Fitting a minibinder to a DUF4136 domain

How can a small protein cover a patch of aromatic and aliphatic side chains while satisfying the polar groups scattered among them? That is the problem posed by a largely helical site on our target, a DUF4136 domain-containing protein from Bacteroidota. The structures and binding effects we discuss may be plausible, but all are computed, not measured.

Here is the target: MNKLFSLILVFSFLTFACTKEKTYLYEVNPVTVEQDGANKNNLKSDFEFISIAYSDLFGTTISRDDLVDLSLAYASFGDRKLVEDMIIRNFLNSSSVNIPTSTQMRSDIPQFISDTYGKLFNRAPNEFESWYVVNLIENDMSITSEIVYYSFMTSNEYRYY

And here is the starting binder: DIFEELIDYLEEKFKDDDDFTFEEVKEVAREFLKEKLGDDFDPPEHVLNLIVAVVRIKKRKRQ

Computed backbone of the complex, before any changes:
């Protein structure tokens, strides 16, 4: 009686043993690697980011002295996104900034969006972007042209080319 | 409509939180849009940035 019962218990434990042990994940991983060279192409250098952002916001070429001064801000901080945010905010607050005004934006919001995508991203907006961004601006009077530029220029798409 | 609905949702969700980060709000906005438009939808980051900027401006004006 007891021996038969013990054999059944031992047999039950053996059937539990084999559920899973998967190492295949580790072996195929390797090249997940930075694998996506497609995503990492053409991050703007410090000089490129400053020069392009200045040109997009002022329509002129940044002076060499100003370029060097702003590049030192990159060297002084360990957080690249923070520095880029500071630079974009400072440019947009300049009295000489040369972007459409909020009044000009609202005179033809679809045209403003088409122009802004062409200027900042070198492409037309897709169907979702056209639909959502235009309707968001139409339905929210607090949105300024400066907010749109800031939001676009602090995105990863703007940082790569 | 989904545009005002999202802004109102974010304002309410972060109403009493003075320490939220830009990235935290962007993630919540992304999940909201996926729920409304489908899990396969991937909102562009610059659109999320705009939504979050609007929410932050509205919060500051209430202060």

The binder's third helix lies along the site, with Phe3 reaching over from its first helix. Every mutation is in the binder, and each variant is compared with the template, the best design so far.

With the starting design as the baseline, Asp1→Ile + Glu23→Leu + Asn49→Tyr + Leu50→Met sharply lowers predicted affinity. No reliable bound structure emerges. In the template, Asn49 hydrogen-bonds to the backbone of target Ser151, and Leu50 sits against target Leu136, Ile147, Val148 and Ser151. The other two positions only graze the target, so the central pair is the likelier cause.

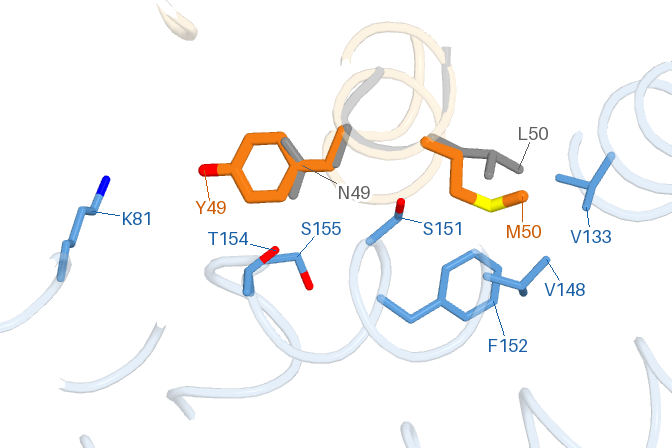
Leu50→Met and Asn49→Tyr, laid onto the earlier pose near target Val148, Ser151 and Phe152, with old side chains gray, new ones orange and target residues blue. Throughout, dashed lines are the polar contacts of just the one model drawn; only those that persist from model to model count as bonds in the text.

Phe22→Glu makes the binder bind better in the model, and this becomes the template. Neither side chain keeps a steady contact with the target. Elsewhere, binder Ile7 meets target Leu136 and binder Val47 meets target Phe128, while Leu50 leaves target Ile147. These small shifts do not clearly explain the gain.

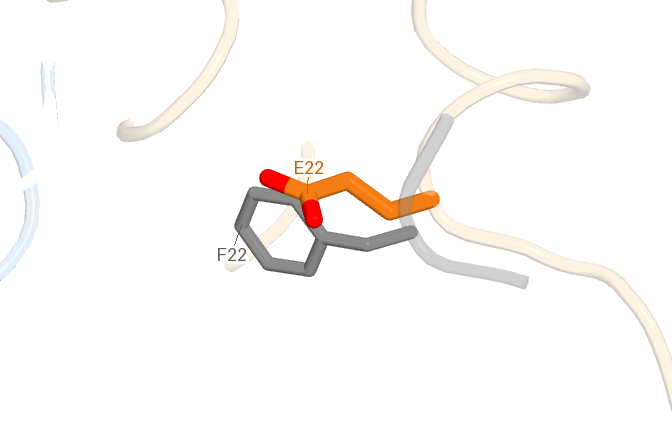
Phe22→Glu, with no target residue close enough to draw.

With Pro44→Tyr + His46→Asn + Leu50→Trp installed, we expect a far inferior binder. The model cannot place it with confidence. Pro44 rested on target Phe128 and Glu129, while His46 hydrogen-bonded to target Tyr117 and Glu129 and nestled against Phe121 and Phe152. Asparagine lacks that ring, and tryptophan may overfill the space at 50.

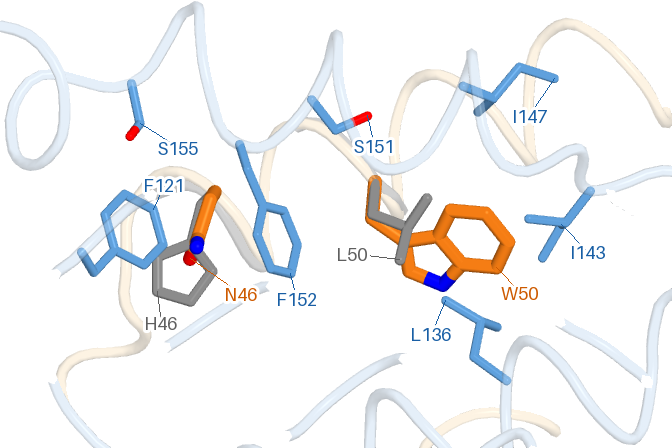
His46→Asn and Leu50→Trp, laid onto the earlier pose near target Phe121, Leu136 and Phe152.

The binder is altered by Ala53→Gln, and its predicted grip stays about as it was. Alanine only brushes target Ile147 and Ser151, whereas glutamine reaches far enough to lie against Ile147 and Tyr150. There is room here, but filling it earns no clear benefit, so the template stands.

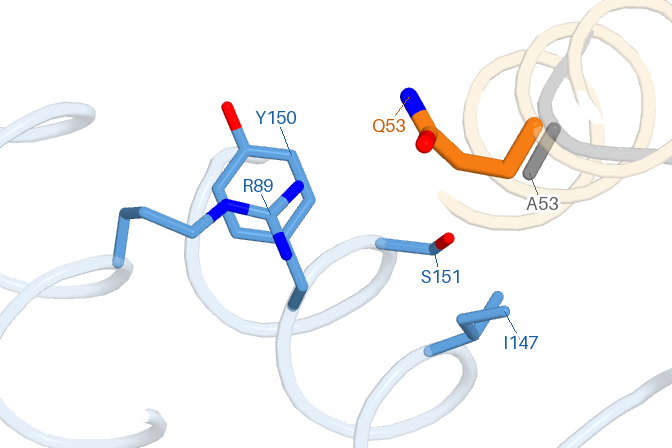
Ala53→Gln beside target Ile147, Tyr150 and Ser151.

Against the template, Ile7→Val + Ile57→Val + Lys61→Glu keeps computed affinity near baseline. Shortening residue 7 weakens its contact with target Leu136, residue 57 remains marginal, and Glu61 gives up the lysine's hydrogen bond to target Ser142. These edge contacts appear dispensable. We keep the template.

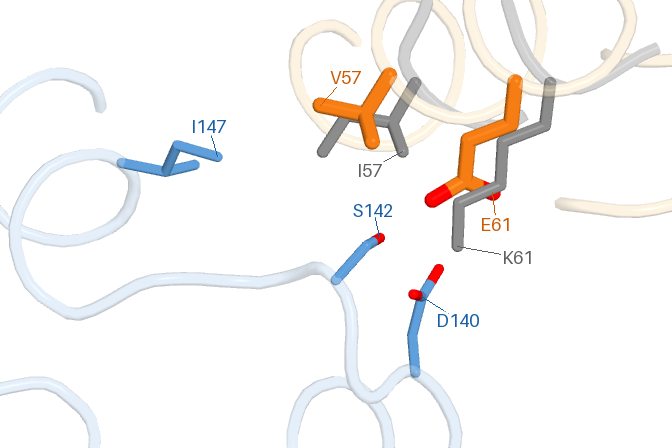
Ile57→Val and Lys61→Glu near target Asp140, Ser142 and Ile147.

Asn49→Leu is predicted to make the binder bind much the same. Hydrogen bonds to target Ser151 and Thr154 give way to packing on Ser151 and Ser155, and binder Glu22 forms a salt bridge with target Lys81. The trade looks even, and it is not adopted.

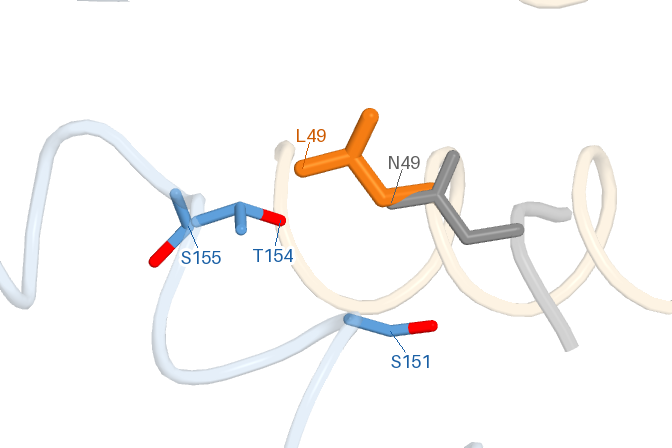
Asn49→Leu beside target Ser151, Thr154 and Ser155.

With Asn49→Leu + Leu50→Ile + Ala53→Gln + Lys61→Gln installed, the model gives a roughly equivalent binder. Leu49 and Gln53 pack as they did singly. Ile50 trades target Val148 for Ile143 and Phe152, and Gln61 lets go of target Ser142. Binder Leu37 and Pro44 also lose their packing on target Phe128, so gains and losses may cancel. The template is unchanged.

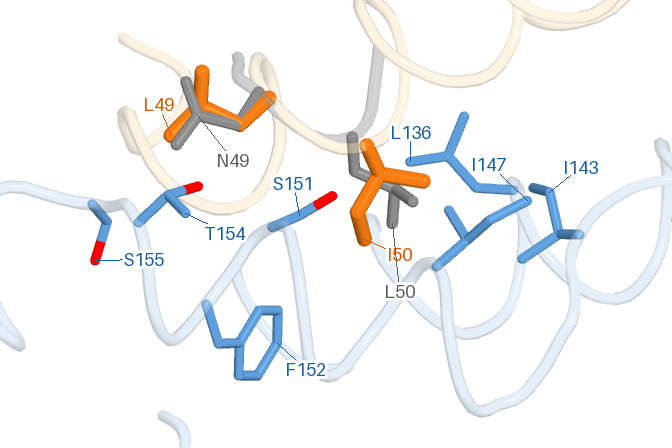
Leu50→Ile and Asn49→Leu near target Leu136, Ile143, Ser151 and Phe152.

We alter the binder by Ile2→Met + Leu50→Lys + Lys61→Leu, and its modelled grip loosens drastically. No convincing complex forms. Ile2 had leaned on target Trp131, and the hydrogen bond from Lys61 already looked expendable. I suspect Lys50 most, since burying a charge beside target Leu136 and Val148 should be costly.

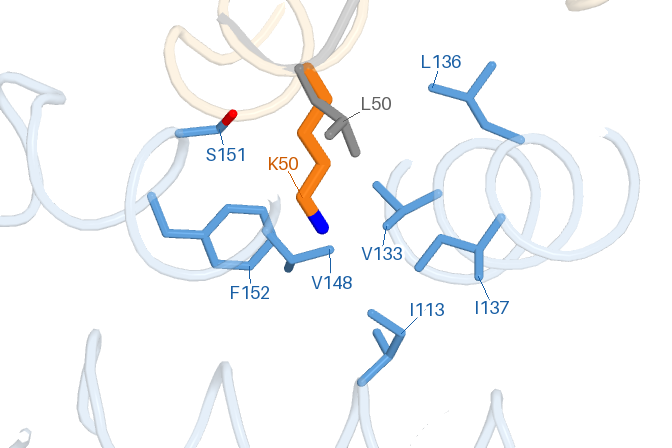
Leu50→Lys, laid onto the earlier pose among target Val133, Leu136, Val148 and Phe152.

Relative to the template, Pro44→His + Ile51→Tyr + Lys58→Arg greatly lowers predicted affinity. The binding position becomes uncertain. Arginine could in principle preserve the salt bridge from Lys58 to target Asp140. Losing the rigid proline just before the third helix, or crowding target Tyr132 where Ile51 packed, seems more likely to matter, though we cannot separate them.

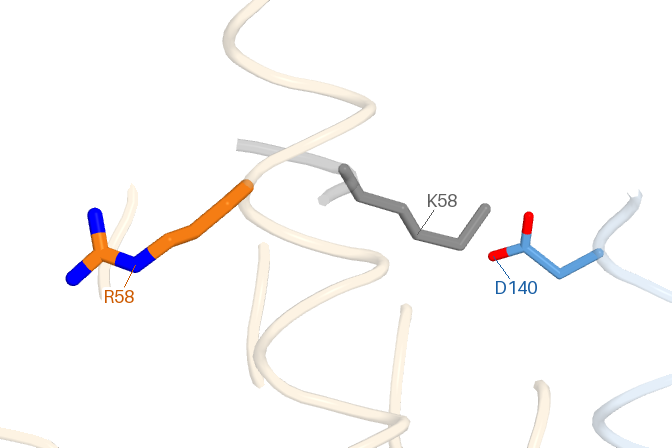
Lys58→Arg, laid onto the earlier pose beside target Asp140.

Asn49→Tyr + Leu50→Phe + Lys61→His makes the binder bind far worse by prediction. The model offers no trustworthy arrangement to inspect. Two aromatic rings replace compact side chains that met target Ser151, and they may hold the helix off the surface.

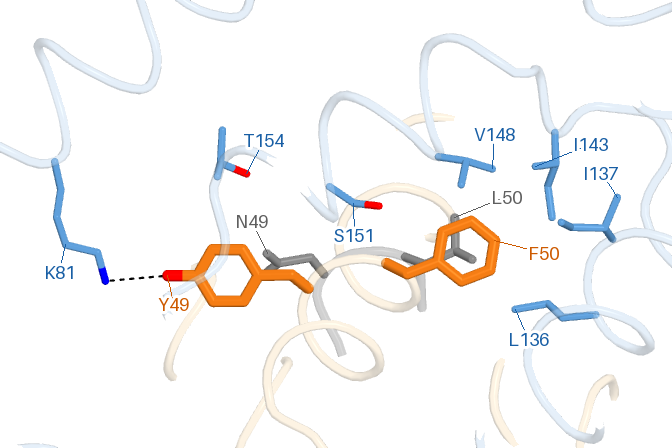
Leu50→Phe and Asn49→Tyr near target Leu136, Val148, Ser151 and Thr154.

With Leu6→Lys + Leu50→Asn + Lys61→Glu installed, the binder is expected to prove much inferior. Its placement is unresolved. Leu6 hardly reached target Tyr132, and Glu61 was tolerated earlier. Asparagine is close to leucine in size, so its polarity beside target Leu136 and Val148 is a plausible problem, although Lys6 might also disturb the binder's fold.

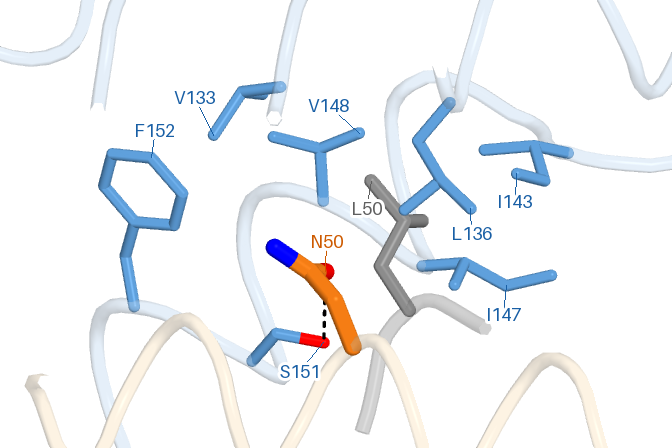
Leu50→Asn, laid onto the earlier pose among target Leu136, Ile143, Val148 and Phe152.

The binder is altered by Glu4→Ile + Asn49→Leu + Ile51→Val + Ala53→Gln, which tightens its predicted grip, and we carry all four forward. Leu49 and Gln53 make their familiar contacts. Residue 4 still skims target Asn139, and Val51 still meets target Tyr132. Binder Val47 picks up target Val133, and Glu22 pairs with target Lys81, though near the like-charged Asp85. Since Leu49 and Gln53 were each neutral alone, the gain may come from the other two or from the combination.

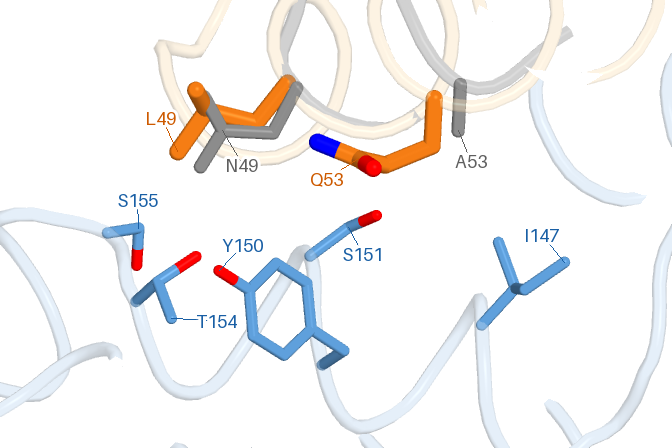
Asn49→Leu and Ala53→Gln along target Ile147, Tyr150, Ser151 and Ser155.

With this template as the baseline, Ile4→Asp + His46→Tyr + Leu49→Asn + Gln53→Ala steeply lowers computed affinity. No credible docking results. The last two mutations merely restore residues that earlier templates carried, and residue 4 is peripheral. That points toward Tyr46, which may be too long for the histidine's niche by target Tyr117, Phe121 and Phe152.

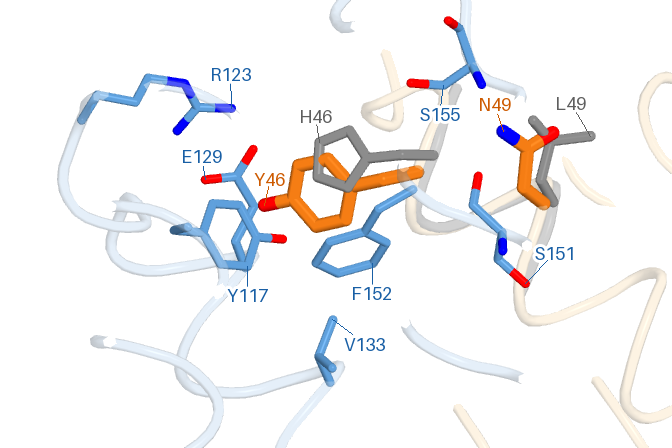
His46→Tyr and Leu49→Asn, laid onto the earlier pose near target Tyr117, Glu129, Ser151 and Phe152.

Asp1→Ser + Leu33→Thr + Leu50→Ile makes the binder bind better in the prediction, giving us a new template. Ser1 hydrogen-bonds to target Asn139, where aspartate had no steady partner. Thr33 turns a glancing contact into packing and a hydrogen bond with target Tyr132. Ile50 keeps target Leu136 and Ser151 and exchanges Val148 for Val133, Ile143 and Phe152. Isoleucine also appeared in a neutral variant, so we cannot credit it alone.

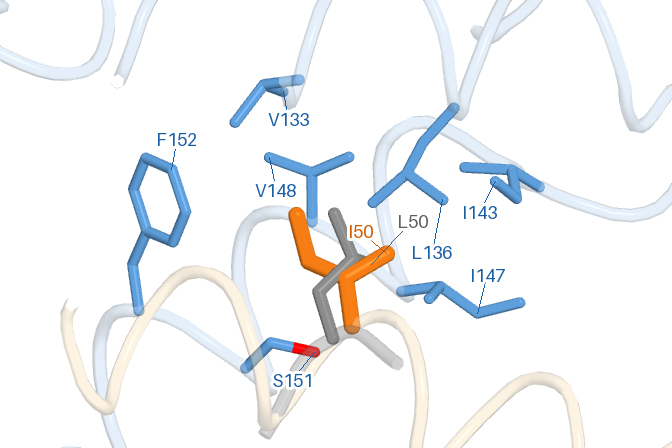
Leu50→Ile among target Val133, Leu136, Ile143, Ser151 and Phe152.

With Phe3→Trp + Ala29→Lys + Glu45→Arg installed, the model yields a far inferior binder. Trp3 gains a hydrogen bond to target Asn135 but loses Trp131, and Lys29 finds no partner. Arg45 gives up the glutamate's packing on target Ser155 and Asn156 and its hydrogen bond to the Asn156 backbone. Target Tyr132 now bonds to the backbone of binder Asp40 and Asp42 instead of to Thr33, suggesting that the binder has shifted.

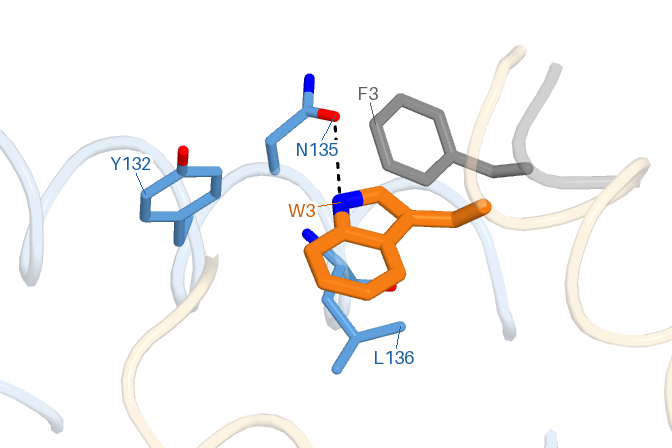
Phe3→Trp near target Tyr132, Asn135 and Leu136, with the old binder laid onto the new pose.

We alter the binder by Ile7→Met + Val55→Leu + Ile57→Leu, and its expected grip is essentially unchanged. Residue 7 loses a faint contact with target Asp140, residue 55 stays clear of the target, and Leu57 eases off target Ile147. These positions seem to tolerate conservative swaps, and we retain the template.

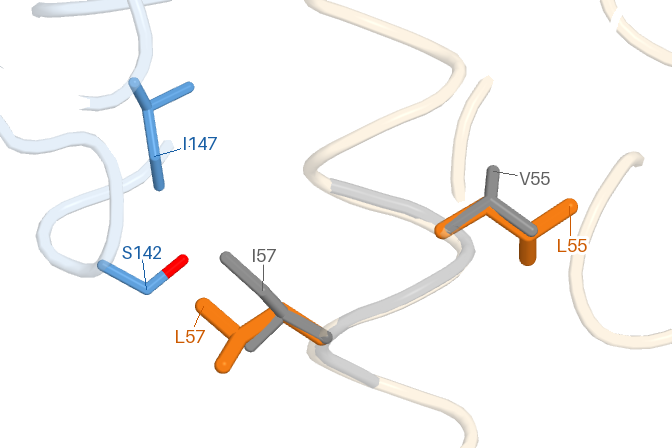
Ile57→Leu and Val55→Leu, with target Ser142 and Ile147.

Compared with the template, Ser1→Asn + Phe41→Leu + His46→Arg + Val51→Trp lowers predicted affinity. Asn1 and Leu41 keep their partners, target Asn139 and Phe128. Arg46 gains salt bridges to target Glu129 and Glu157, but loses the hydrogen bond to Tyr117 and approaches the positive Arg123. Trp51 adds a hydrogen bond to target Tyr132. Meanwhile, binder Ile50 loses its packing on target Val133, Ser151 and Phe152, so the larger neighbours may be prying it loose.

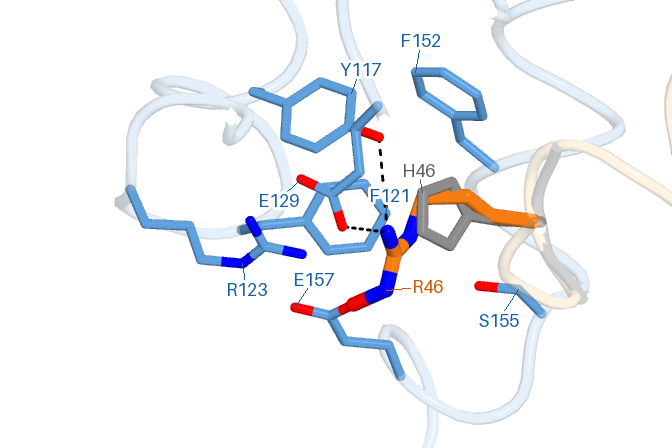
His46→Arg among target Tyr117, Arg123, Glu129 and Glu157, with the old binder laid onto the new pose.

The template therefore stands as the best design. It carries Asp1→Ser + Glu4→Ile + Phe22→Glu + Leu33→Thr + Asn49→Leu + Leu50→Ile + Ile51→Val + Ala53→Gln, has a confidently modelled interface, and is predicted to bind far better than the start.

Its sequence is: SIFIELIDYLEEKFKDDDDFTEEEVKEVAREFTKEKLGDDFDPPEHVLLIVVQVVRIKKRKRQ

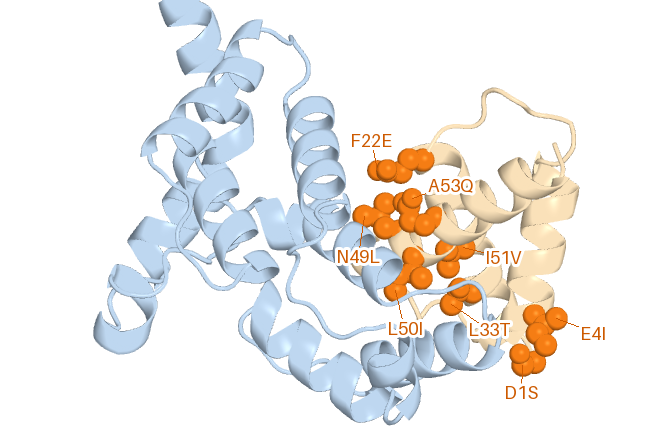
The final complex, with the target pale blue, the binder pale orange and side chains that differ from the start as orange spheres.

So what does this target want? Bearing in mind that most mutations came in groups, the predictions favor a branched aliphatic side chain, isoleucine or leucine, at binder position 50, against target Leu136 and Ser151. They favor histidine at 46, by target Tyr117, Phe121 and Phe152, with Pro44 and Glu45 leading into the helix and valine or isoleucine at 51. Phe3 covers target Trp131 and Tyr132, and Lys58 pairs with target Asp140. Around that core, they favor glutamate over phenylalanine at 22, and the best design has small hydrogen-bonding residues at 1 and 33. Positions 7, 53, 57 and 61 are more forgiving, and 49 accepts asparagine or leucine.

The predictions argue against replacing His46, against aromatic rings at 49, 50 or 51, and against methionine, polar or charged residues at 50. They favor a snug fit at the centre over extra contacts from larger side chains.